The target is a YlbF family regulator from Eubacteriales.

Target sequence: MGVYESTTKLASDIKDSKEYKEFRKYMKVIRSNPNYELTLNNHKKIEMDIRSKKLRGVKLDSKTLKISQDLRKQISANKDLKSYLECEQKFTTMMDKINKILASAVYEDYE

Starting minibinder sequence: SDPEIEEEVARLMLKLYYLSAKADKAIAKGEKKKAKKIIKRIKKVGKELEKIDLDSPLVLKAIAQVDKLMTELKALL

The two are predicted to dock like this:
């Protein structure tokens, strides 16, 4: 019984989780609609651009902020896009908890 | 993506997950002095991330996790 056998079991349990199954469900919904996929990609790109500019101390222009606001409104008004992002957040939260357990088990030795 | 960036972000993310677990424990117990010490350590991780590449999606995502954790800890104070 070793690390890799236990890790394979964990991967199986993750795939059986409600969080993973719901996220996968909405991934399929997004991929079946090119407009959904385009909207989510545009939202990701502009949010990254805004974050990068803020960290560099570069002024954000009003056009960029307007596009970001319009995309957020479009997403919040669309049940499928909203559900996808909510499911993604729940899955990411579960993965973060798993990573905390793993890090706490081994990283303490480097303190 | 750049393998050197990926490796450095992965190292810092391991440290951040460890600090996040300590933060959860301090928040659950209301330990304000420990929370202040953890905030100092998390700020250092954030500064290291900012030096890597502010155009990297990996770095920006890691910094977002730093900010989230800082917000949670400051709410205890």
């Amino acid at each position: 019984m070793g690390v890799y056998e236990s890790t394979t079991k964990l991967a199986s349990d993750i795939k059986d989780s409600k969080e993973y199954k719901e996220f996968r469900k909405y991934m399929k919904v997004i991929r079946s609609n090119p407009n959904y996929e385009l909207t989510l990609n545009n939202h990701k790109k502009i949010e990254m651009d805004i974050r990068s500019k803020k960290l560099r101390g570069v002024k954000l222009d009003s056009k960029t902020l307007k596009i970001s606001q319009d995309l957020r409104k479009q997403i919040s008004a669309n049940k499928d896009l909203k559900s996808y992002l909510e499911c993604e957040q729940k899955f990411t939260t579960m993965m973060d908890k798993i990573n905390k357990i793993l890090a706490s088990a081994v990283y303490e030795d480097y303190e | 993506s750049d393998p050197e960036i990926e490796e450095e972000v992965a190292r810092l993310m391991l440290k951040l997950y460890y600090l996040s677990a300590k933060a959860d424990k301090a928040i659950a117990k209301g330990e304000k002095k420990k929370a202040k010490k953890i905030i100092k350590r998390i700020k250092k991780v954030g500064k290291e991330l900012e030096k890597i590449d502010l155009d990297s999606p990996l770095v920006l995502k890691a910094i977002a996790q730093v900010d989230k954790l800082m917000t949670e800890l400051k709410a205890l104070l």

Every structure and binding outcome described here comes from computation rather than experiment.

## Variant 1: Lys22→Glu

The binder mutation Lys22→Glu, in helix 1, leaves predicted binding essentially unchanged. Neither side chain keeps a steady contact with the target, although nearby the binder's Tyr18 loses touch with target Glu111. The starting design remains the parent sequence, the best so far and the base for the next mutation.

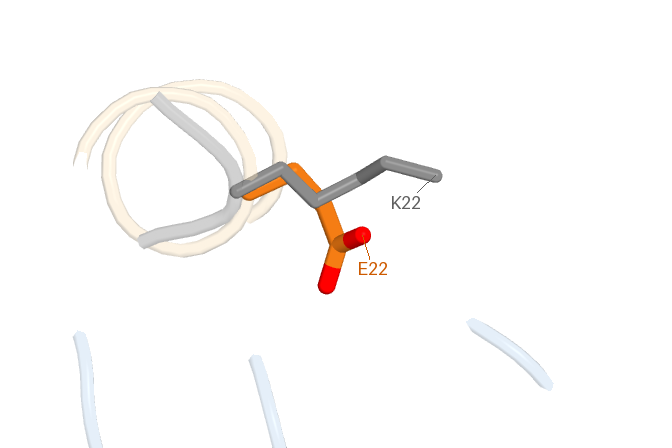
Lys22→Glu, with the old side chain in gray and the new in orange; target residues, blue in the close-ups, are too distant to appear here. Dashes in these pictures mark polar contacts in a single prediction; some don't hold up in repeat predictions, and the text doesn't count them.

## Variant 2: Leu76→Glu

Predicted binding improves with Leu76→Glu in helix 3. Position 76 has no lasting contact with the target before or after, so the effect is presumably indirect. Binder Ala21 now rests against target Lys100, binder Lys61 meets Met48, and binder Gln65 hydrogen-bonds to Asp96. Meanwhile, the binder's Tyr17 and Ser20 lose their hydrogen bonds to Asn99 and Lys100. This variant becomes the parent sequence.

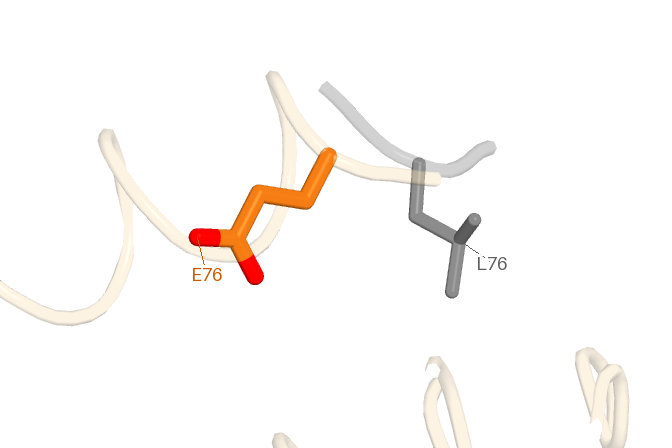
Leu76→Glu, with the old binder laid onto the new pose and no target residue near enough to draw.

## Variant 3: Tyr18→Lys

Tyr18→Lys, in helix 1, reduces predicted binding. The tyrosine lies against the target's loop residues Tyr107, Glu108 and Glu111. Lysine keeps only Tyr107, adding a hydrogen bond to its backbone, while binder Lys15 loses contact with that same residue. A thin, flexible chain seems a poor substitute for the broad ring, and Tyr18 stays.

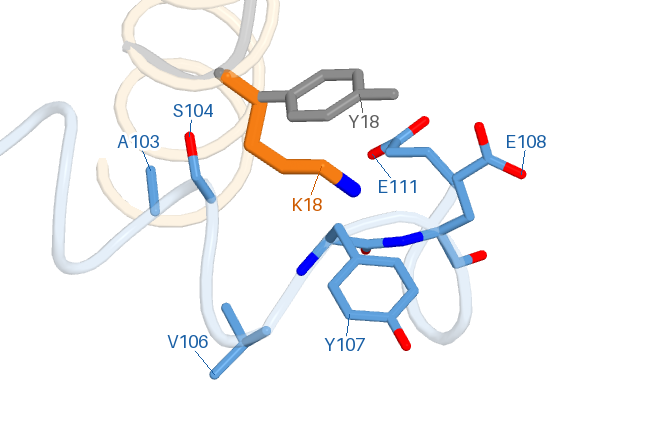
Tyr18→Lys beside target residues including Tyr107, Glu108 and Glu111.

## Variant 4: Lys22→Glu

Made with Glu76 in place, Lys22→Glu improves predicted binding. The lysine has no steady partner, and the glutamate only grazes target Ser104. Around it, however, binder Lys15 gains a salt bridge to target Glu111, and binder Tyr18 trades Glu108 and Glu111 for contact with Ala103 and a hydrogen bond to Asp109.

This rearrangement may explain the gain. The same mutation makes no clear difference in the starting design, so its value appears to depend on the rest of the binder. The parent sequence now carries both Glu22 and Glu76.

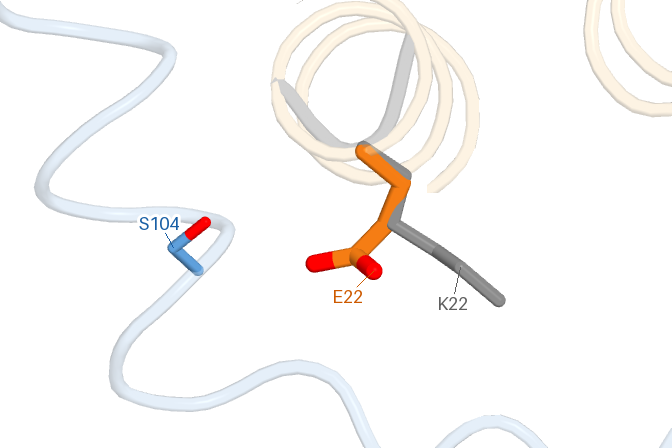
Lys22→Glu next to target Ser104.

## Variant 5: Asp67→Val

With Asp67→Val in helix 3, predicted binding is about the same. Valine still touches target Arg51 but cannot form the aspartate's salt bridges to Arg51 and Lys54. A new hydrogen bond from binder Lys47 to the backbone of target Leu55 may compensate, or the bridges may contribute little. The parent sequence keeps Asp67.

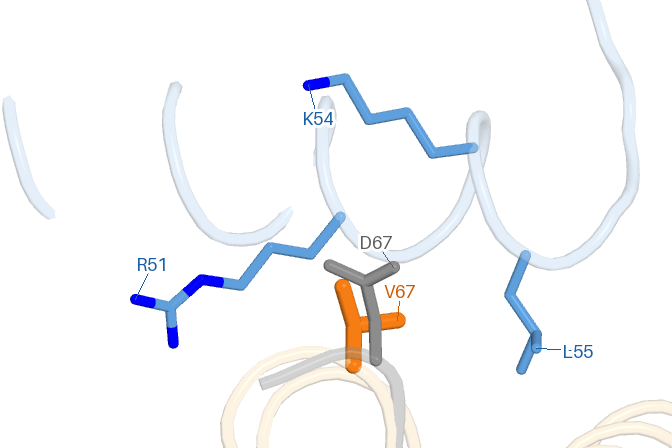
Asp67→Val with target Arg51, Lys54 and Leu55.

## Variant 6: Ala64→Glu

Ala64→Glu, also in helix 3, has little effect on predicted binding. Alanine sits against target Met48 and Arg51, whereas glutamate touches only Arg51 and forms no salt bridge despite their opposite charges. The mutation is not carried forward.

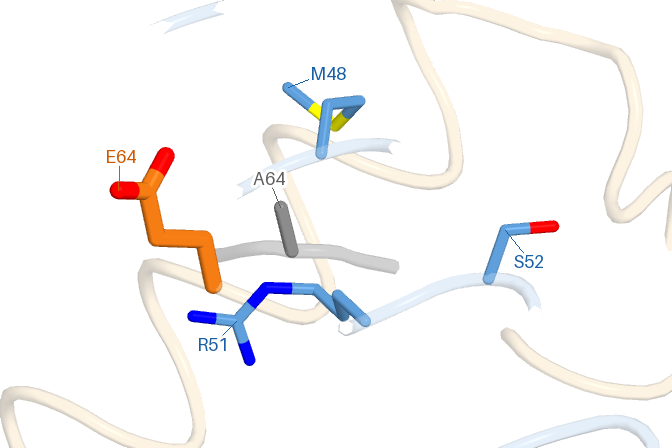
Ala64→Glu with target Met48, Arg51 and Ser52.

## Variant 7: Tyr18→Arg

Tyr18→Arg sharply reduces predicted binding. Arginine still reaches target Ala103 and Tyr107, but loses the tyrosine's packing and hydrogen bond with Asp109. Binder Arg41 also loses its salt bridge to Asp109, and binder Lys15 its contact with Tyr107. Both positive replacements for Tyr18 fall short even though this target loop is acidic, suggesting that fit matters more than charge here. Tyr18 is retained.

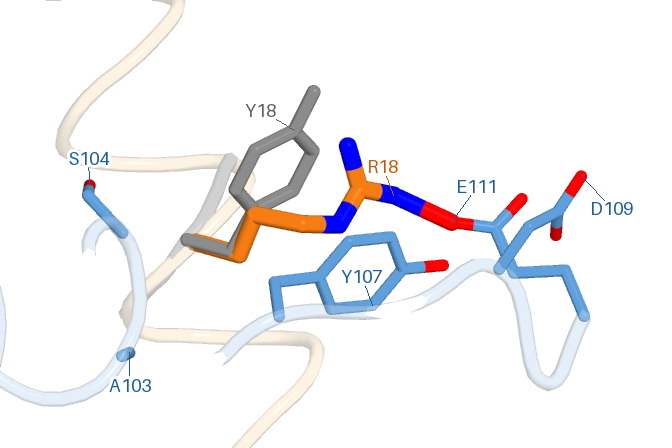
Tyr18→Arg among target residues including Ala103, Tyr107 and Asp109.

## Variant 8: Lys25→Thr

Predicted binding holds steady after Lys25→Thr in helix 1. Lysine only brushes target Ser104 and threonine has no consistent contact, so there is probably little to lose at this position. The parent sequence stays as it is.

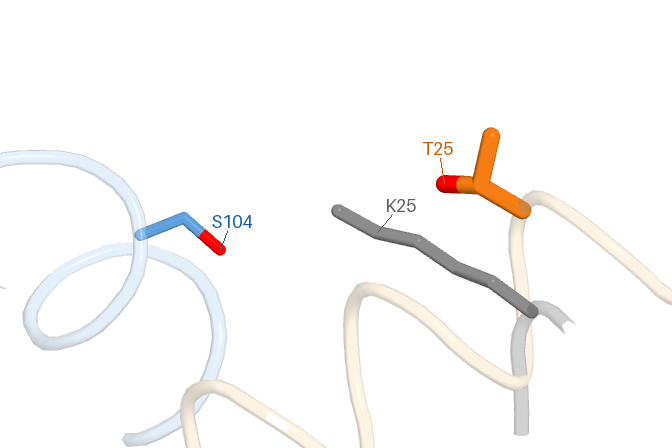
Lys25→Thr near target Ser104.

## Variant 9: Arg41→Asn

In helix 2, Arg41→Asn reduces predicted binding. Arginine forms salt bridges with both Asp109 and Glu111 of the target, and the shorter, neutral asparagine engages neither. Binder Lys15 also loses its bridge to Glu111, and binder Tyr18 its hydrogen bond to Asp109. Arg41 appears to support a whole network around the acidic loop, and it stays.

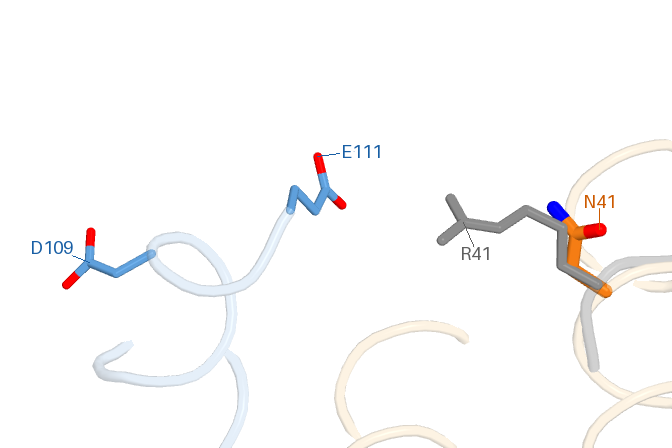
Arg41→Asn with target Asp109 and Glu111.

## Variant 10: Ala64→Asn

Ala64→Asn leaves predicted binding roughly unchanged. Asparagine exchanges the alanine's packing against target Met48 and Arg51 for a hydrogen bond to Arg51. It looks like an even trade, and the parent sequence keeps alanine.

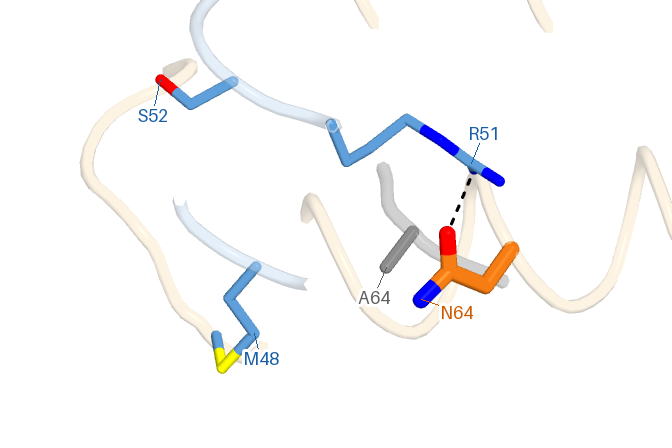
Ala64→Asn beside target Met48, Arg51 and Ser52.

## Variant 11: Glu22→Gln

Predicted binding is reduced by Glu22→Gln. The two side chains are similar in size and both just skim target Ser104, but glutamine lacks the negative charge. The hydrogen bond from binder Tyr18 to target Asp109, which arrives with Glu22 in variant 4, disappears. In this background, the charge may help indirectly by favoring that arrangement. Glu22 is kept.

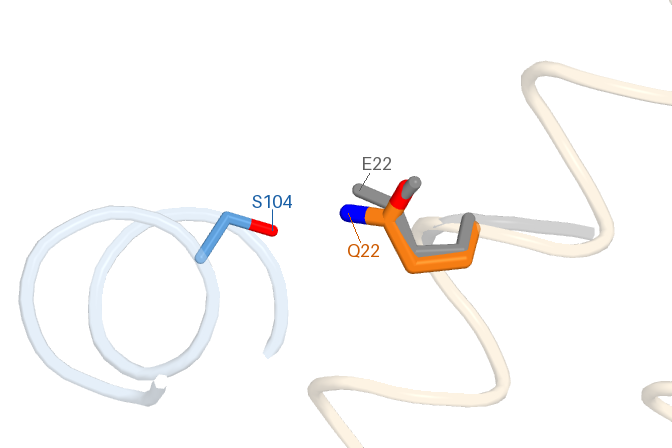
Glu22→Gln next to target Ser104.

## Variant 12: Tyr18→Trp

Tyr18→Trp results in reduced predicted binding. Tryptophan covers the same target residues, Ala103, Tyr107 and Asp109, but does not make the hydrogen bond to Asp109. Binder Glu48 also ends up near the like-charged target Glu111. An aromatic ring alone is apparently not enough, and the parent sequence retains tyrosine with its hydroxyl group.

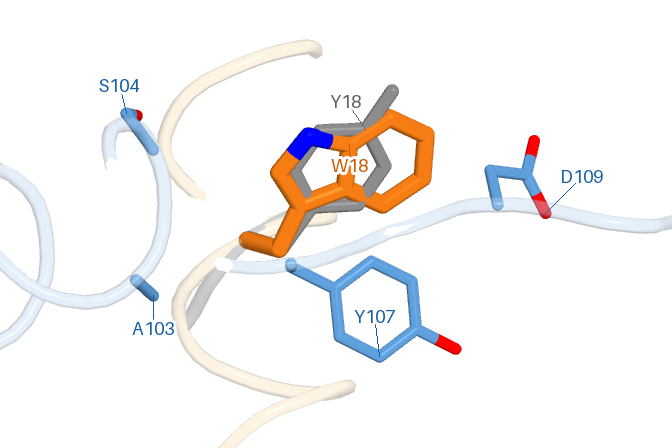
Tyr18→Trp with target Ala103, Ser104, Tyr107 and Asp109.

## Variant 13: Ala21→Leu

The helix 1 mutation Ala21→Leu reduces predicted binding. Both residues lie against target Lys100, but with leucine present, binder Tyr18 loses its contact with Ala103 and its hydrogen bond to Asp109. The extra bulk may shift how the helix sits on the target. Ala21 remains.

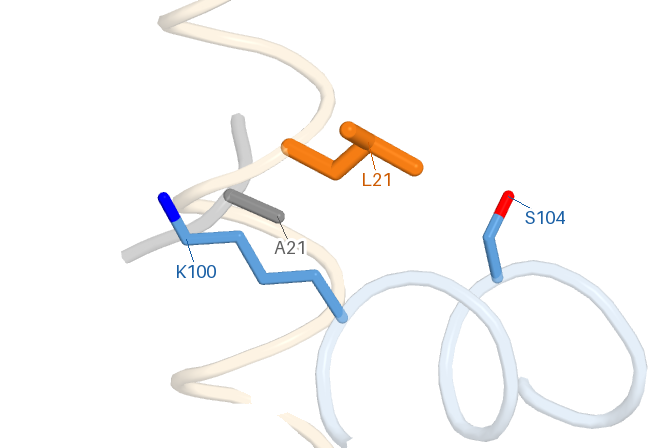
Ala21→Leu with target Lys100 and Ser104.

## Variant 14: Arg41→Tyr

With Arg41→Tyr, predicted binding is reduced. The salt bridges to target Asp109 and Glu111 vanish, and the new ring finds no stable partner on the target. Binder Tyr18 also lets go of Ala103 and Asp109. As with asparagine, the likely cause is the loss of a long, positive side chain, and the mutation is dropped.

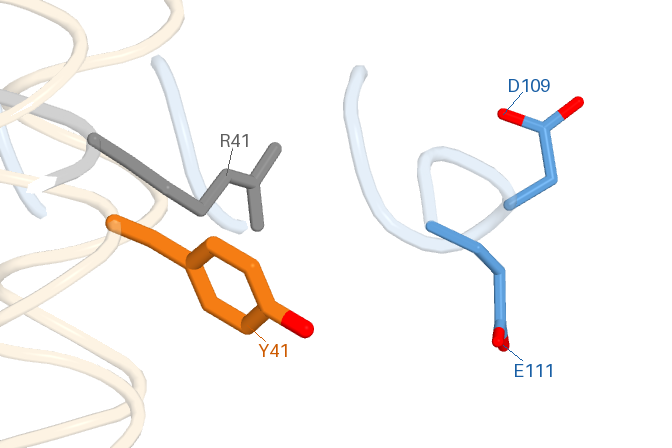
Arg41→Tyr near target Asp109 and Glu111.

## Variant 15: Asp24→Tyr

Asp24→Tyr, in helix 1, greatly reduces predicted binding. Aspartate forms a salt bridge with target Lys100, which tyrosine cannot do. Lost charge and added bulk are both plausible causes, but this variant cannot be placed reliably on the target, so its contacts are unknown. Asp24 stays.

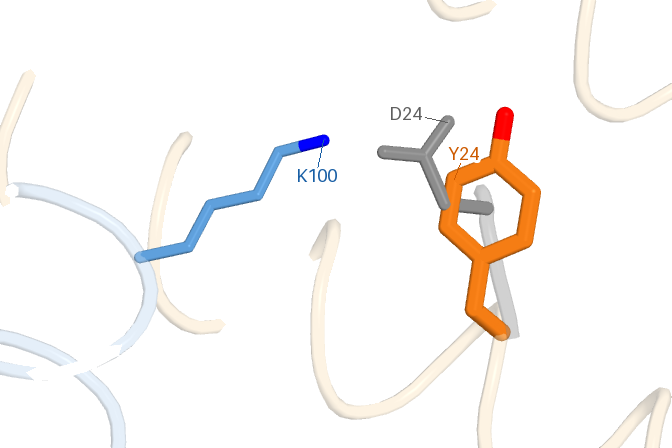
Asp24→Tyr with target Lys100.

## Variant 16: Lys61→Leu

Lys61→Leu in helix 3 leaves predicted binding much as it was. Leucine settles against target Met48, which lysine hardly reaches, but binder Ala64 loses its own contact with that methionine. One hydrophobic contact may simply replace another, and the mutation is not kept.

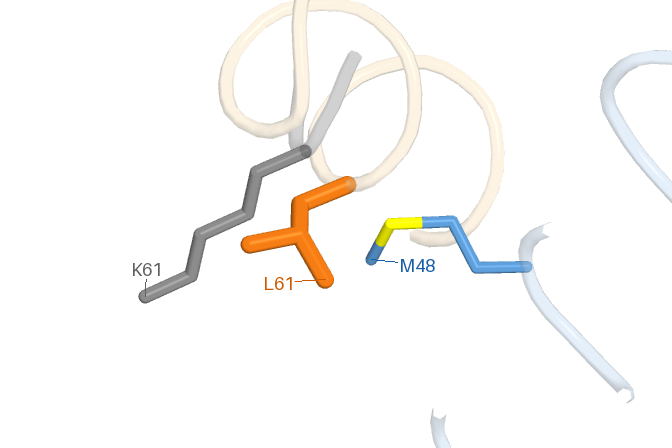
Lys61→Leu beside target Met48.

## The best design

Variant 4, which combines Leu76→Glu and Lys22→Glu, is the best overall. Its predicted binding is greatly improved over the starting design, and its interface is modelled with confidence.

Final sequence: SDPEIEEEVARLMLKLYYLSAEADKAIAKGEKKKAKKIIKRIKKVGKELEKIDLDSPLVLKAIAQVDKLMTELKAEL

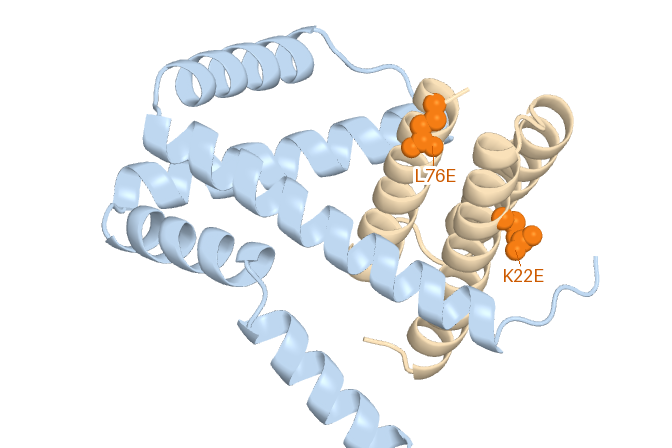
The whole final complex, with the target in pale blue, the binder in pale orange, and the binder's Glu22 and Glu76 side chains as orange spheres.

## What this target wants from a binder

The predictions favor a precise fit around the target's Tyr107, Asp109 and Glu111. On the binder, that means tyrosine at 18, offering both a ring and a hydrogen bond, and arginine at 41 to bridge the two acids, with Lys15 adding another salt bridge. Opposite target Lys100, they favor a negative aspartate at 24 and a small alanine at 21. Binder Leu14 and Tyr17 supply further packing, though no variant tests them.

Glutamates at binder positions 22 and 76 are favored despite making little or no direct contact, with the benefit of Glu22 seen only alongside Glu76. The helix 3 face near target Met48, Arg51 and Lys54 is more tolerant: the mutations tried at 61, 64 and 67 barely move predicted binding.

The changes to avoid, according to the predictions, are swapping the binder's Tyr18 for a positive residue or a larger ring, adding bulk at 21, and replacing Glu22, Asp24 or Arg41 with an uncharged side chain.